# A helical minibinder against an Enterococcus SgcJ/EcaC family oxidoreductase

A phenylalanine in a loop, next to an aspartate, marked out this site on an Enterococcus SgcJ/EcaC family oxidoreductase. Beside it ran strands bearing leucines, isoleucines and polar side chains. Every structure and binding outcome here was a prediction from a modeled interface, not a measurement.

Target: MKEEELLFNELQRSWIQRNPRDFAACFANDGTLIAFDGTYVKGKNEIYQYVQDLFQVEQDLLYQSVPVELKRLTPTIVLFRCHTGKTRRQTDHIVDERMAHLTLLLQKKAVWEIVLMQYTPAPFETYAKIRHAFQNGLGKSTD

Starting binder: SMKEELLSYMKKGIRYLEEIIEMLEDVRDNSDDGGEAEDAQELIDAIKIILEENEEAYQALADSN

Predicted structure:
């Protein structure tokens, strides 16, 4: 398994486990997160605090992410894309208004790190195919 | 409306991508280290791809009924 794929797996694990320290550890020290609502968070420590607060507020929601594409732009720069969304913990229903594209810009210096993570809203009436692909990628029955 | 709210979120994201590009252009232009300048340019090129995709997504939502 390639090192940048291991980084993505660690990010996913940390998010699913709601571990803000492990989540933030995936970022470069000056890495940037642009959240779904356009909130700009710069710096590994600031990202730690942001996701720690987010995990407290969103206790009913489970984060889910389905890989779509990996583009190698240079030997040390990778663009990683996912369909992402949240499901309600009790019902396992997809929260349509929280569907998003996730874009990760990875750079290898000594190790691979996230230099930019961006969520972009992807409402189902505009991106209905994304919702369907997300549901299929989670291994759930359609309808 | 939810459409207007999502468009607003997307616009903020677009502006921040533009600002990140500007900061990287300053690094590229002011660096005495050719490796640092080249690394900055590679990130600029990558973020411009992301910016273009954000702009297309914004327009697609804006044009939807």
């Amino acid at each position: 398994m390639k090192e940048e794929e291991l980084l993505f797996n660690e990010l996913q694990r940390s998010w699913i486990q709601r571990n803000p320290r492990d989540f933030a550890a995936c970022f470069a020290n000056d890495g940037t997160l642009i959240a779904f609502d356009g909130t700009y968070v710069k710096g590994k420590n600031e990202i730690y605090q942001y996701v720690q607060d987010l995990f407290q507020v969103e206790q009913d929601l489970l984060y889910q992410s389905v890989p779509v594409e990996l583009k190698r732009l240079t030997p040390t720069i990778v663009l990683f894309r996912c369909h992402t969304g949240k499901t309600r913990r009790q019902t396992d229903h997809i929260v349509d208004e929280r569907m998003a594209h996730l874009t990760l810009l990875l750079q290898k210096k000594a190790v691979w790190e996230i230099v930019l993570m961006q969520y972009t809203p992807a409402p189902f009436e505009t991106y209905a195919k994304i919702r369907h692909a997300f549901q299929n990628g989670l291994g759930k029955s359609t309808d | 409306s939810m459409k207007e709210e999502l468009l607003s979120y997307m616009k903020k994201g677009i502006r921040y991508l533009e600002e990140i590009i500007e900061m990287l252009e300053d690094v590229r232009d002011n660096s005495d280290d050719g490796g640092e300048a080249e690394d900055a340019q590679e990130l600029i090129d990558a973020i411009k791809i992301i910016l273009e995709e954000n702009e297309e997504a914004y327009q697609a939502l804006a044009d939807s009924n």

The binder had 65 residues and used two helices. Helix 1 lay against that phenylalanine, target F36, and against D37, Y40 and P121. Helix 2 crossed the strands at target L79, T103 and L105 and reached P123. Each variant carried one swap made on the incumbent, the best design up to that point.

## 1. E53I

E53I scored far above the starting design. The glutamate on helix 2 had formed a salt bridge with target R81, and isoleucine rested against the same arginine. An arginine's long stem offers nonpolar surface, and covering it may have been worth more than a charge pair that competed with water. This variant became the incumbent.

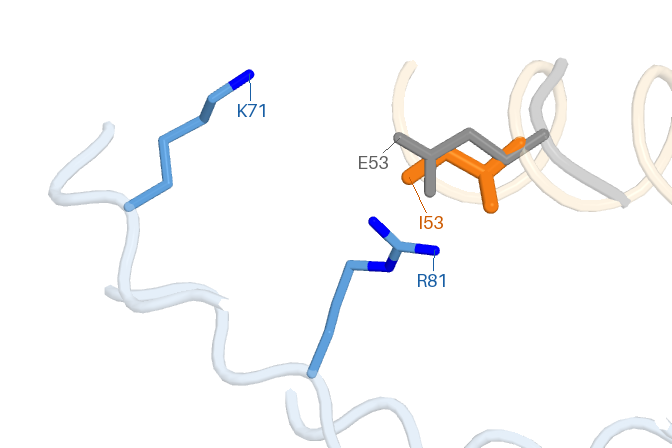
E53I with target K71 and R81; in all close-ups the old side chain is gray, the new one orange and the target's residues blue. Only one of the repeated predictions is pictured each time, with dashes for its possible hydrogen bonds; only those that persist from model to model count as bonds in the text.

## 2. K12L

K12L was predicted to be severely damaging. The lysine on helix 1 had lain against target G38, whereas the leucine variant could not be placed reliably on the target. Its charge may have suited the nearby D37, but that single contact did not explain so large a loss.

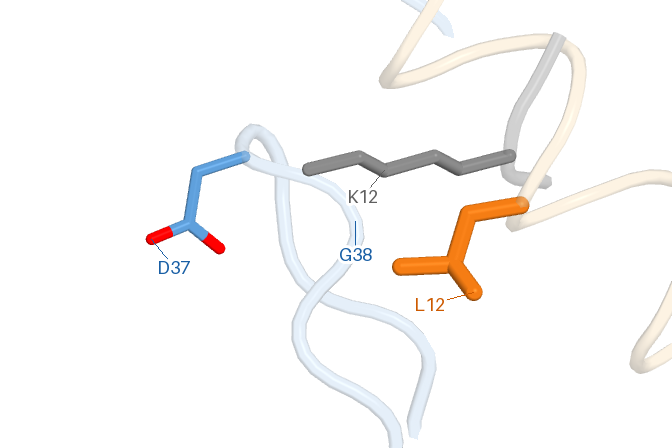
K12L beside target D37 and G38.

## 3. L6I

With L6I, the design scored far below the incumbent. On helix 1, leucine had touched target F36, P121 and F124. Isoleucine kept P121 and reached P123 but lost both aromatic rings. Branching closer to the backbone probably gave it the wrong shape to reach F36.

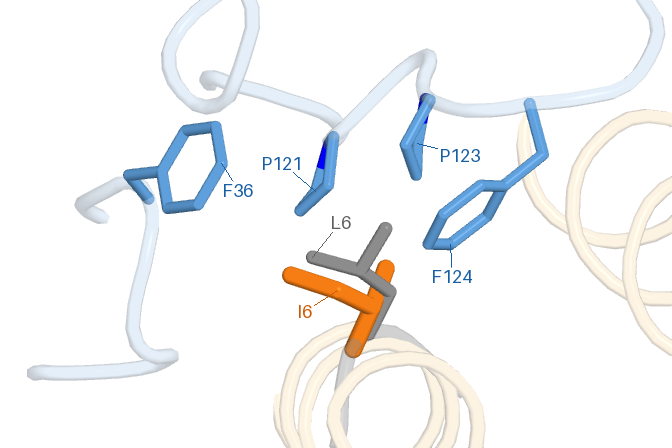
L6I among target F36, P121, P123 and F124.

## 4. I50Q

I50Q scored well below the incumbent, by a large margin. Isoleucine on helix 2 had sat against target L79, T103 and L105. Glutamine met T120 instead, and the binder shifted. A polar amide was probably a poor match for that largely nonpolar patch.

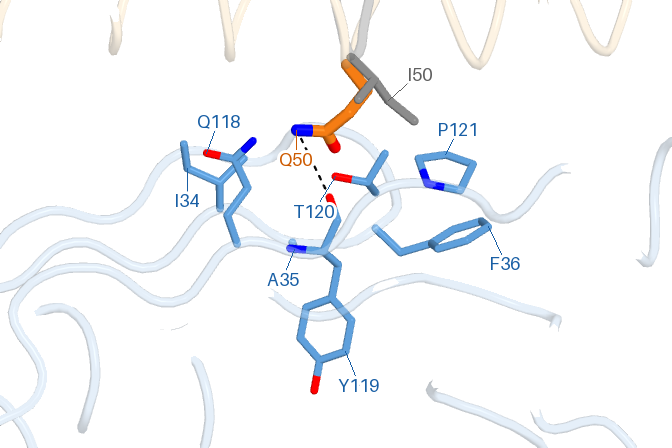
I50Q with target I34, F36, Q118, T120 and their neighbors, the old binder overlaid on the new pose.

## 5. A60Y

A60Y was predicted to be damaging. Neither alanine nor tyrosine held a lasting target contact from this position late in helix 2. Binder M2 gained one with target E97, but the contacts left the decline unexplained.

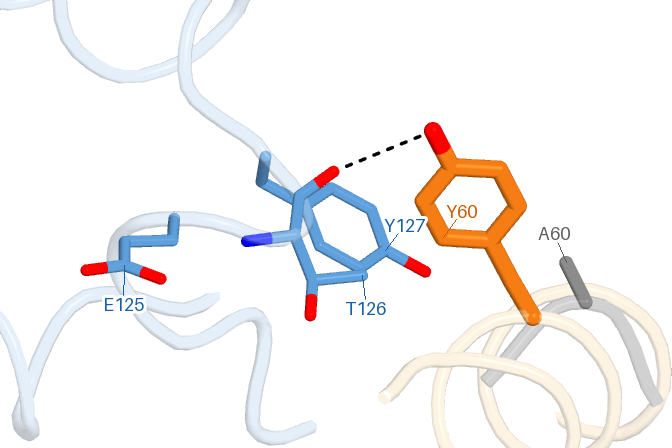
A60Y near target E125, T126 and Y127.

## 6. A60I

The swap A60I scored far below the incumbent. Unlike alanine, isoleucine settled against target P123 and E125, so added contact brought no benefit. Taken with the tyrosine result, this suggested that the position suited a small residue, perhaps because alanine favors a helix.

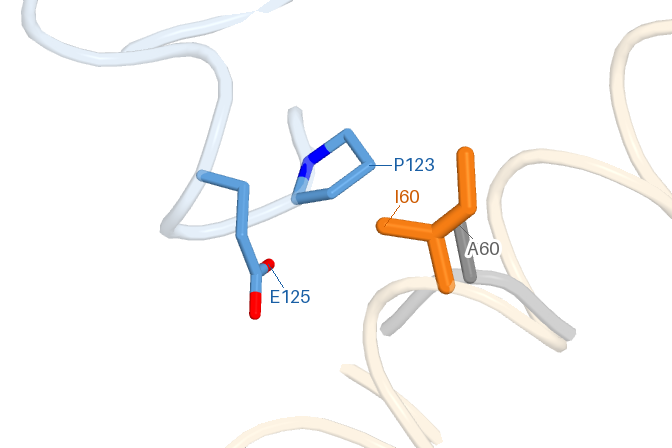
A60I beside target P123 and E125.

## 7. Y9E

Y9E was predicted to be heavily damaging. The tyrosine on helix 1 had leaned on target F36 and D37, and glutamate kept only D37. The swap removed an aromatic partner for F36 and put like charges together, both plausible costs. New contacts from binder Y16, with target I34 and by hydrogen bond with the G38 backbone, did not compensate.

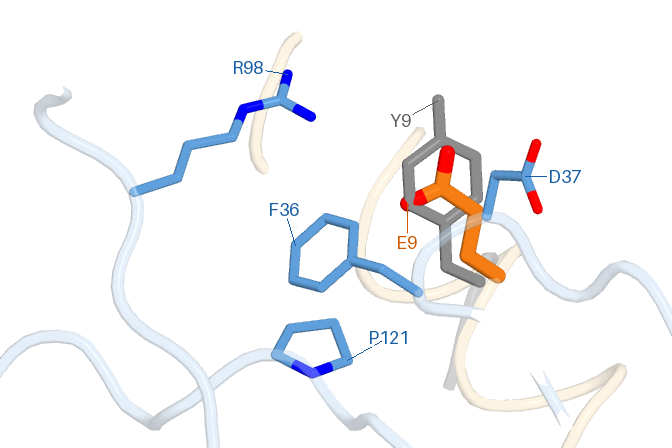
Y9E with target F36, D37, R98 and P121.

## 8. L6H

L6H scored above the incumbent. Histidine kept leucine's contacts with target F36 and P121 and exchanged F124 for R98. Elsewhere, binder E5 gained a salt bridge to R98, and binder A57 met target P123. A flat, polar ring may have suited a spot between a phenylalanine and an arginine, and unlike isoleucine it held on to F36. The new incumbent was L6H/E53I.

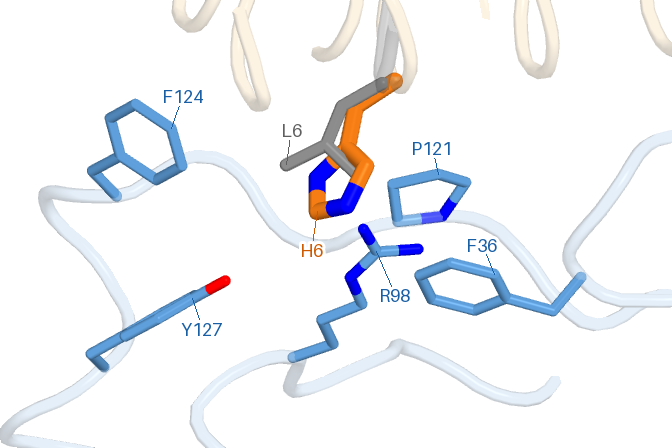
L6H among target F36, R98, P121, F124 and Y127.

## 9. G13Q

G13Q was predicted to be tolerated, with no clear gain. Glycine on helix 1 had only grazed target I34 and Q118. Glutamine lay against I34 and T120, and hydrogen-bonded to Q118, T120 and the backbone of A35, F36 and Y119. Those bonds may merely have repaid the cost of taking an amide out of water. The swap was not kept.

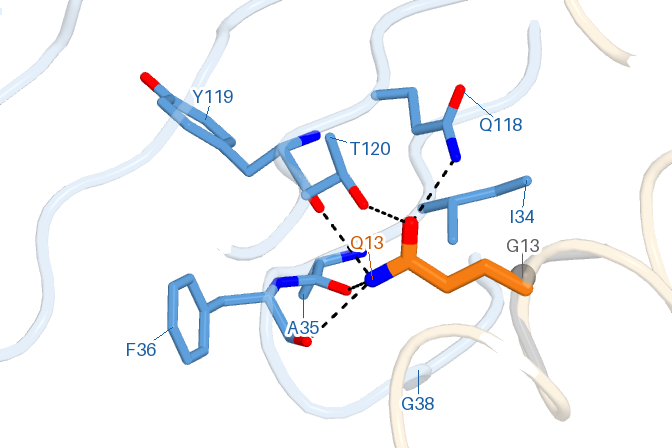
G13Q with target I34, A35, F36, G38, Q118, Y119 and T120.

## 10. I50Y

I50Y scored far below the incumbent. Tyrosine left isoleucine's patch on target L79, T103 and L105 for R81 and H101. Binder E5 and H6 both lost target R98, and binder A46 lost L105. The ring was probably too large for the space, disturbing both helices.

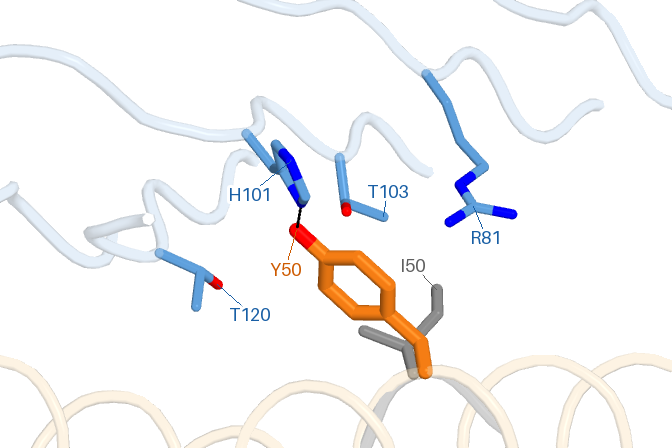
I50Y with target R81, H101, T103 and T120, the old binder overlaid on the new pose.

## 11. I50R

For I50R, the predicted damage was large. Where isoleucine had fitted against target L79, T103 and L105, arginine left the binder without a dependable placement. A long, charged side chain was presumably hard to bury there. Like glutamine and tyrosine, it lacked isoleucine's compact, nonpolar shape.

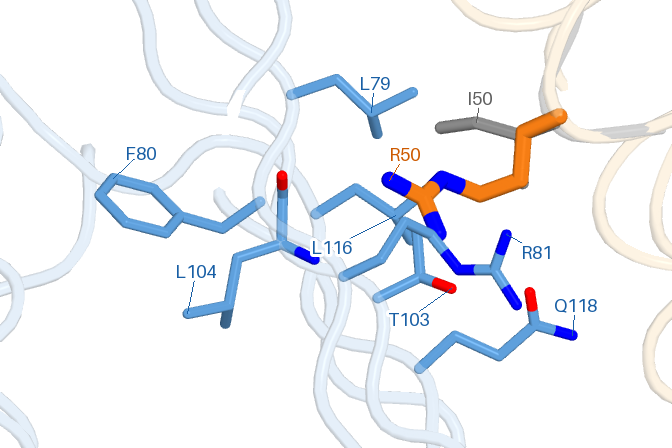
I50R with target L79, R81, T103, L116 and their neighbors, the variant overlaid on the earlier design's pose.

## 12. Y9F

Y9F scored level with the incumbent. Phenylalanine preserved the tyrosine's contacts, which in this incumbent were target F36, D37 and P121. The ring therefore seemed to matter and the hydroxyl did not. Tyrosine stayed.

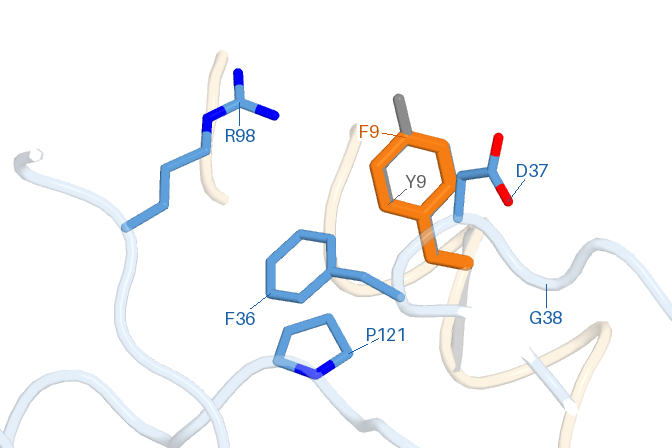
Y9F with target F36, D37, G38, R98 and P121.

## 13. I47E

I47E was predicted to be tolerated. Both side chains touched target L105 from helix 2, while in the variant binder L17 picked up target I34 and binder I50 picked up L116. Glutamate may have laid its stem against L105 with its charge toward water, making this position more forgiving than 50. The incumbent stood.

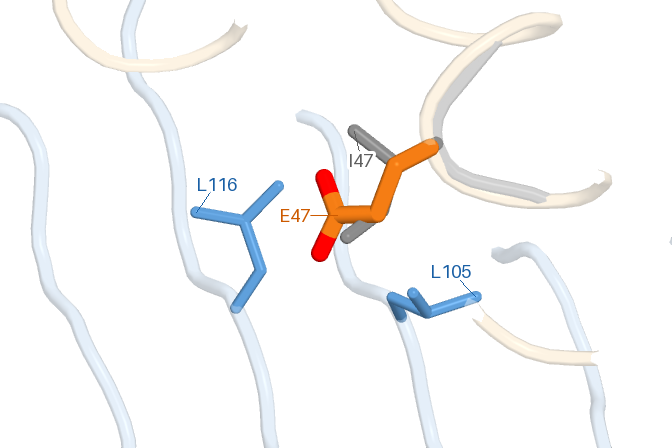
I47E beside target L105 and L116.

## 14. Y9D

Y9D scored below the incumbent. Aspartate retained target D37 but gave up tyrosine's contacts with F36 and P121, and binder L61 lost target P123. As with glutamate, the likely costs were the missing ring and an acid placed beside D37.

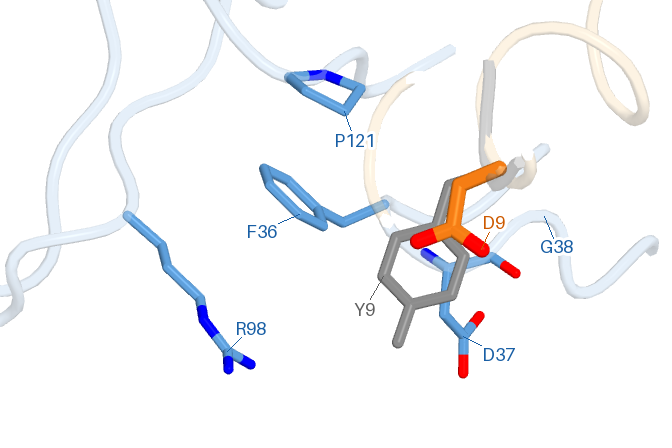
Y9D with target F36, D37, G38, R98 and P121.

## 15. A57G

A57G came out about even with the incumbent. The alanine on helix 2 had rested on target P123, which glycine only brushed, and binder S64 gained target F124. Either the methyl contributed little or the new contact offset its loss. Alanine was retained.

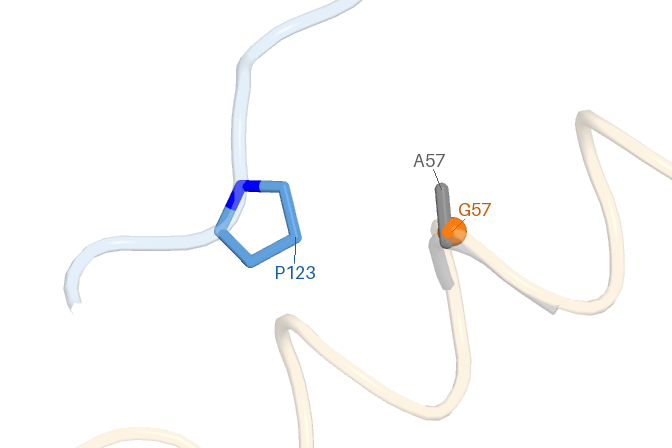
A57G beside target P123.

## 16. I53L

The swap I53L was predicted to be neutral. Leucine lay against target R81 just as isoleucine had. This suggested that the advantage over glutamate came from nonpolar bulk rather than a particular branching pattern. Isoleucine remained.

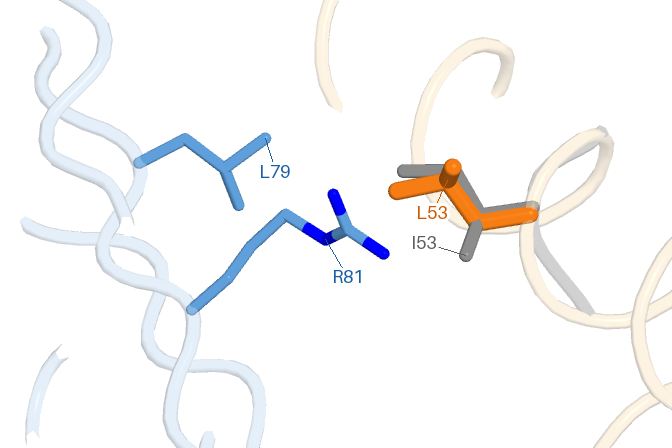
I53L with target L79 and R81.

## 17. E42L

E42L scored neither clearly above nor below the incumbent. Glutamate, early in helix 2, had touched target T74, and leucine touched I77 instead. Trading one contact for another, probably at the rim of the interface, brought no evident benefit, and the swap was dropped.

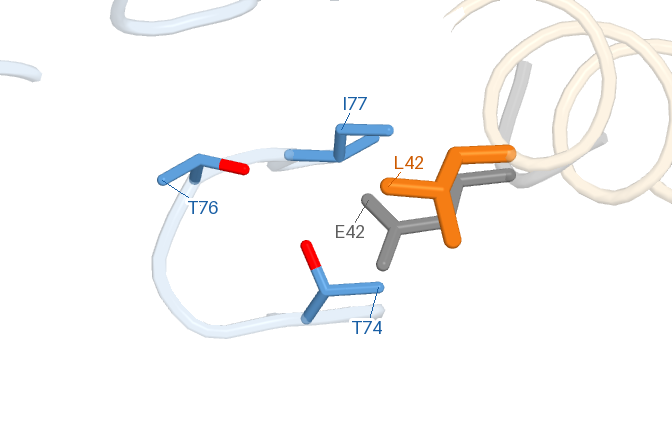
E42L near target T74, T76 and I77.

## 18. M23Q

M23Q was predicted to be tolerated. Methionine on helix 1 had skimmed target Y40, and glutamine was just as loosely associated with K42. Binder E5 lost its salt bridge to target R98 without a clear penalty, so that bridge seemed dispensable. This swap was not adopted either.

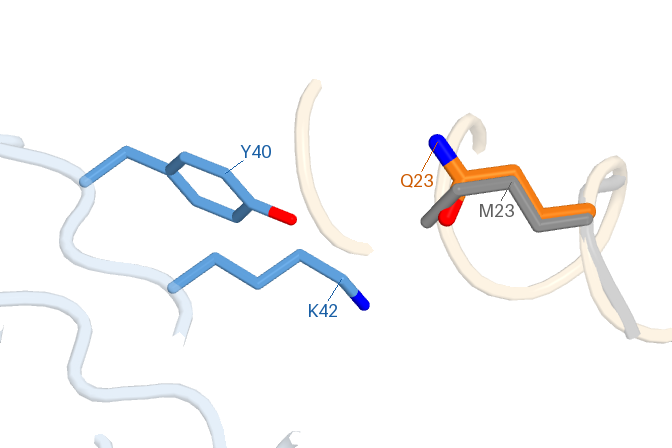
M23Q near target Y40 and K42.

## What the predictions favored

The best design was L6H/E53I, which scored far above the start and had a confidently predicted interface.

Final binder: SMKEEHLSYMKKGIRYLEEIIEMLEDVRDNSDDGGEAEDAQELIDAIKIILEINEEAYQALADSN

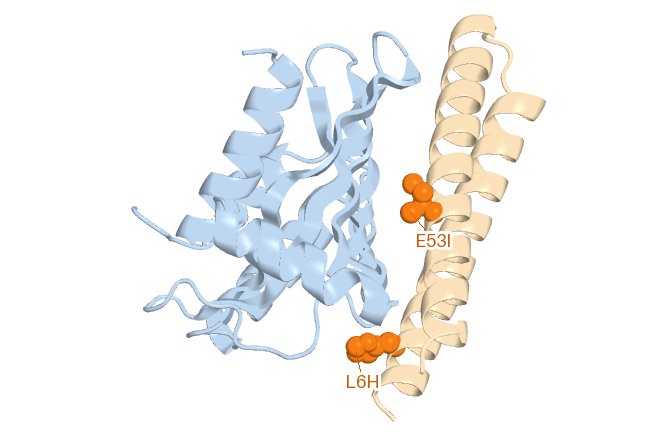
The whole final complex, with the target pale blue, the binder pale orange and the side chains that differ from the start as orange spheres.

On helix 2, the predictions favored compact, nonpolar side chains against the target's strands. Binder I50, on target L79, T103 and L105, accepted none of the polar, charged or aromatic replacements tried. At binder position 53, isoleucine or leucine against target R81 was preferred to a salt bridge.

On helix 1, they favored rings around target F36 and P121: histidine at binder position 6, which also reached R98, and tyrosine or phenylalanine at 9. Binder K12, beside target G38, was best retained, for reasons less clear.

Binder positions 13, 23, 42, 47 and 57 each tolerated the one swap tried, and extra hydrogen bonds alone brought no predicted gain. The choices to avoid were isoleucine at 6, an acid at 9 beside target D37, leucine at 12, glutamine, tyrosine or arginine at 50, and bulk at 60.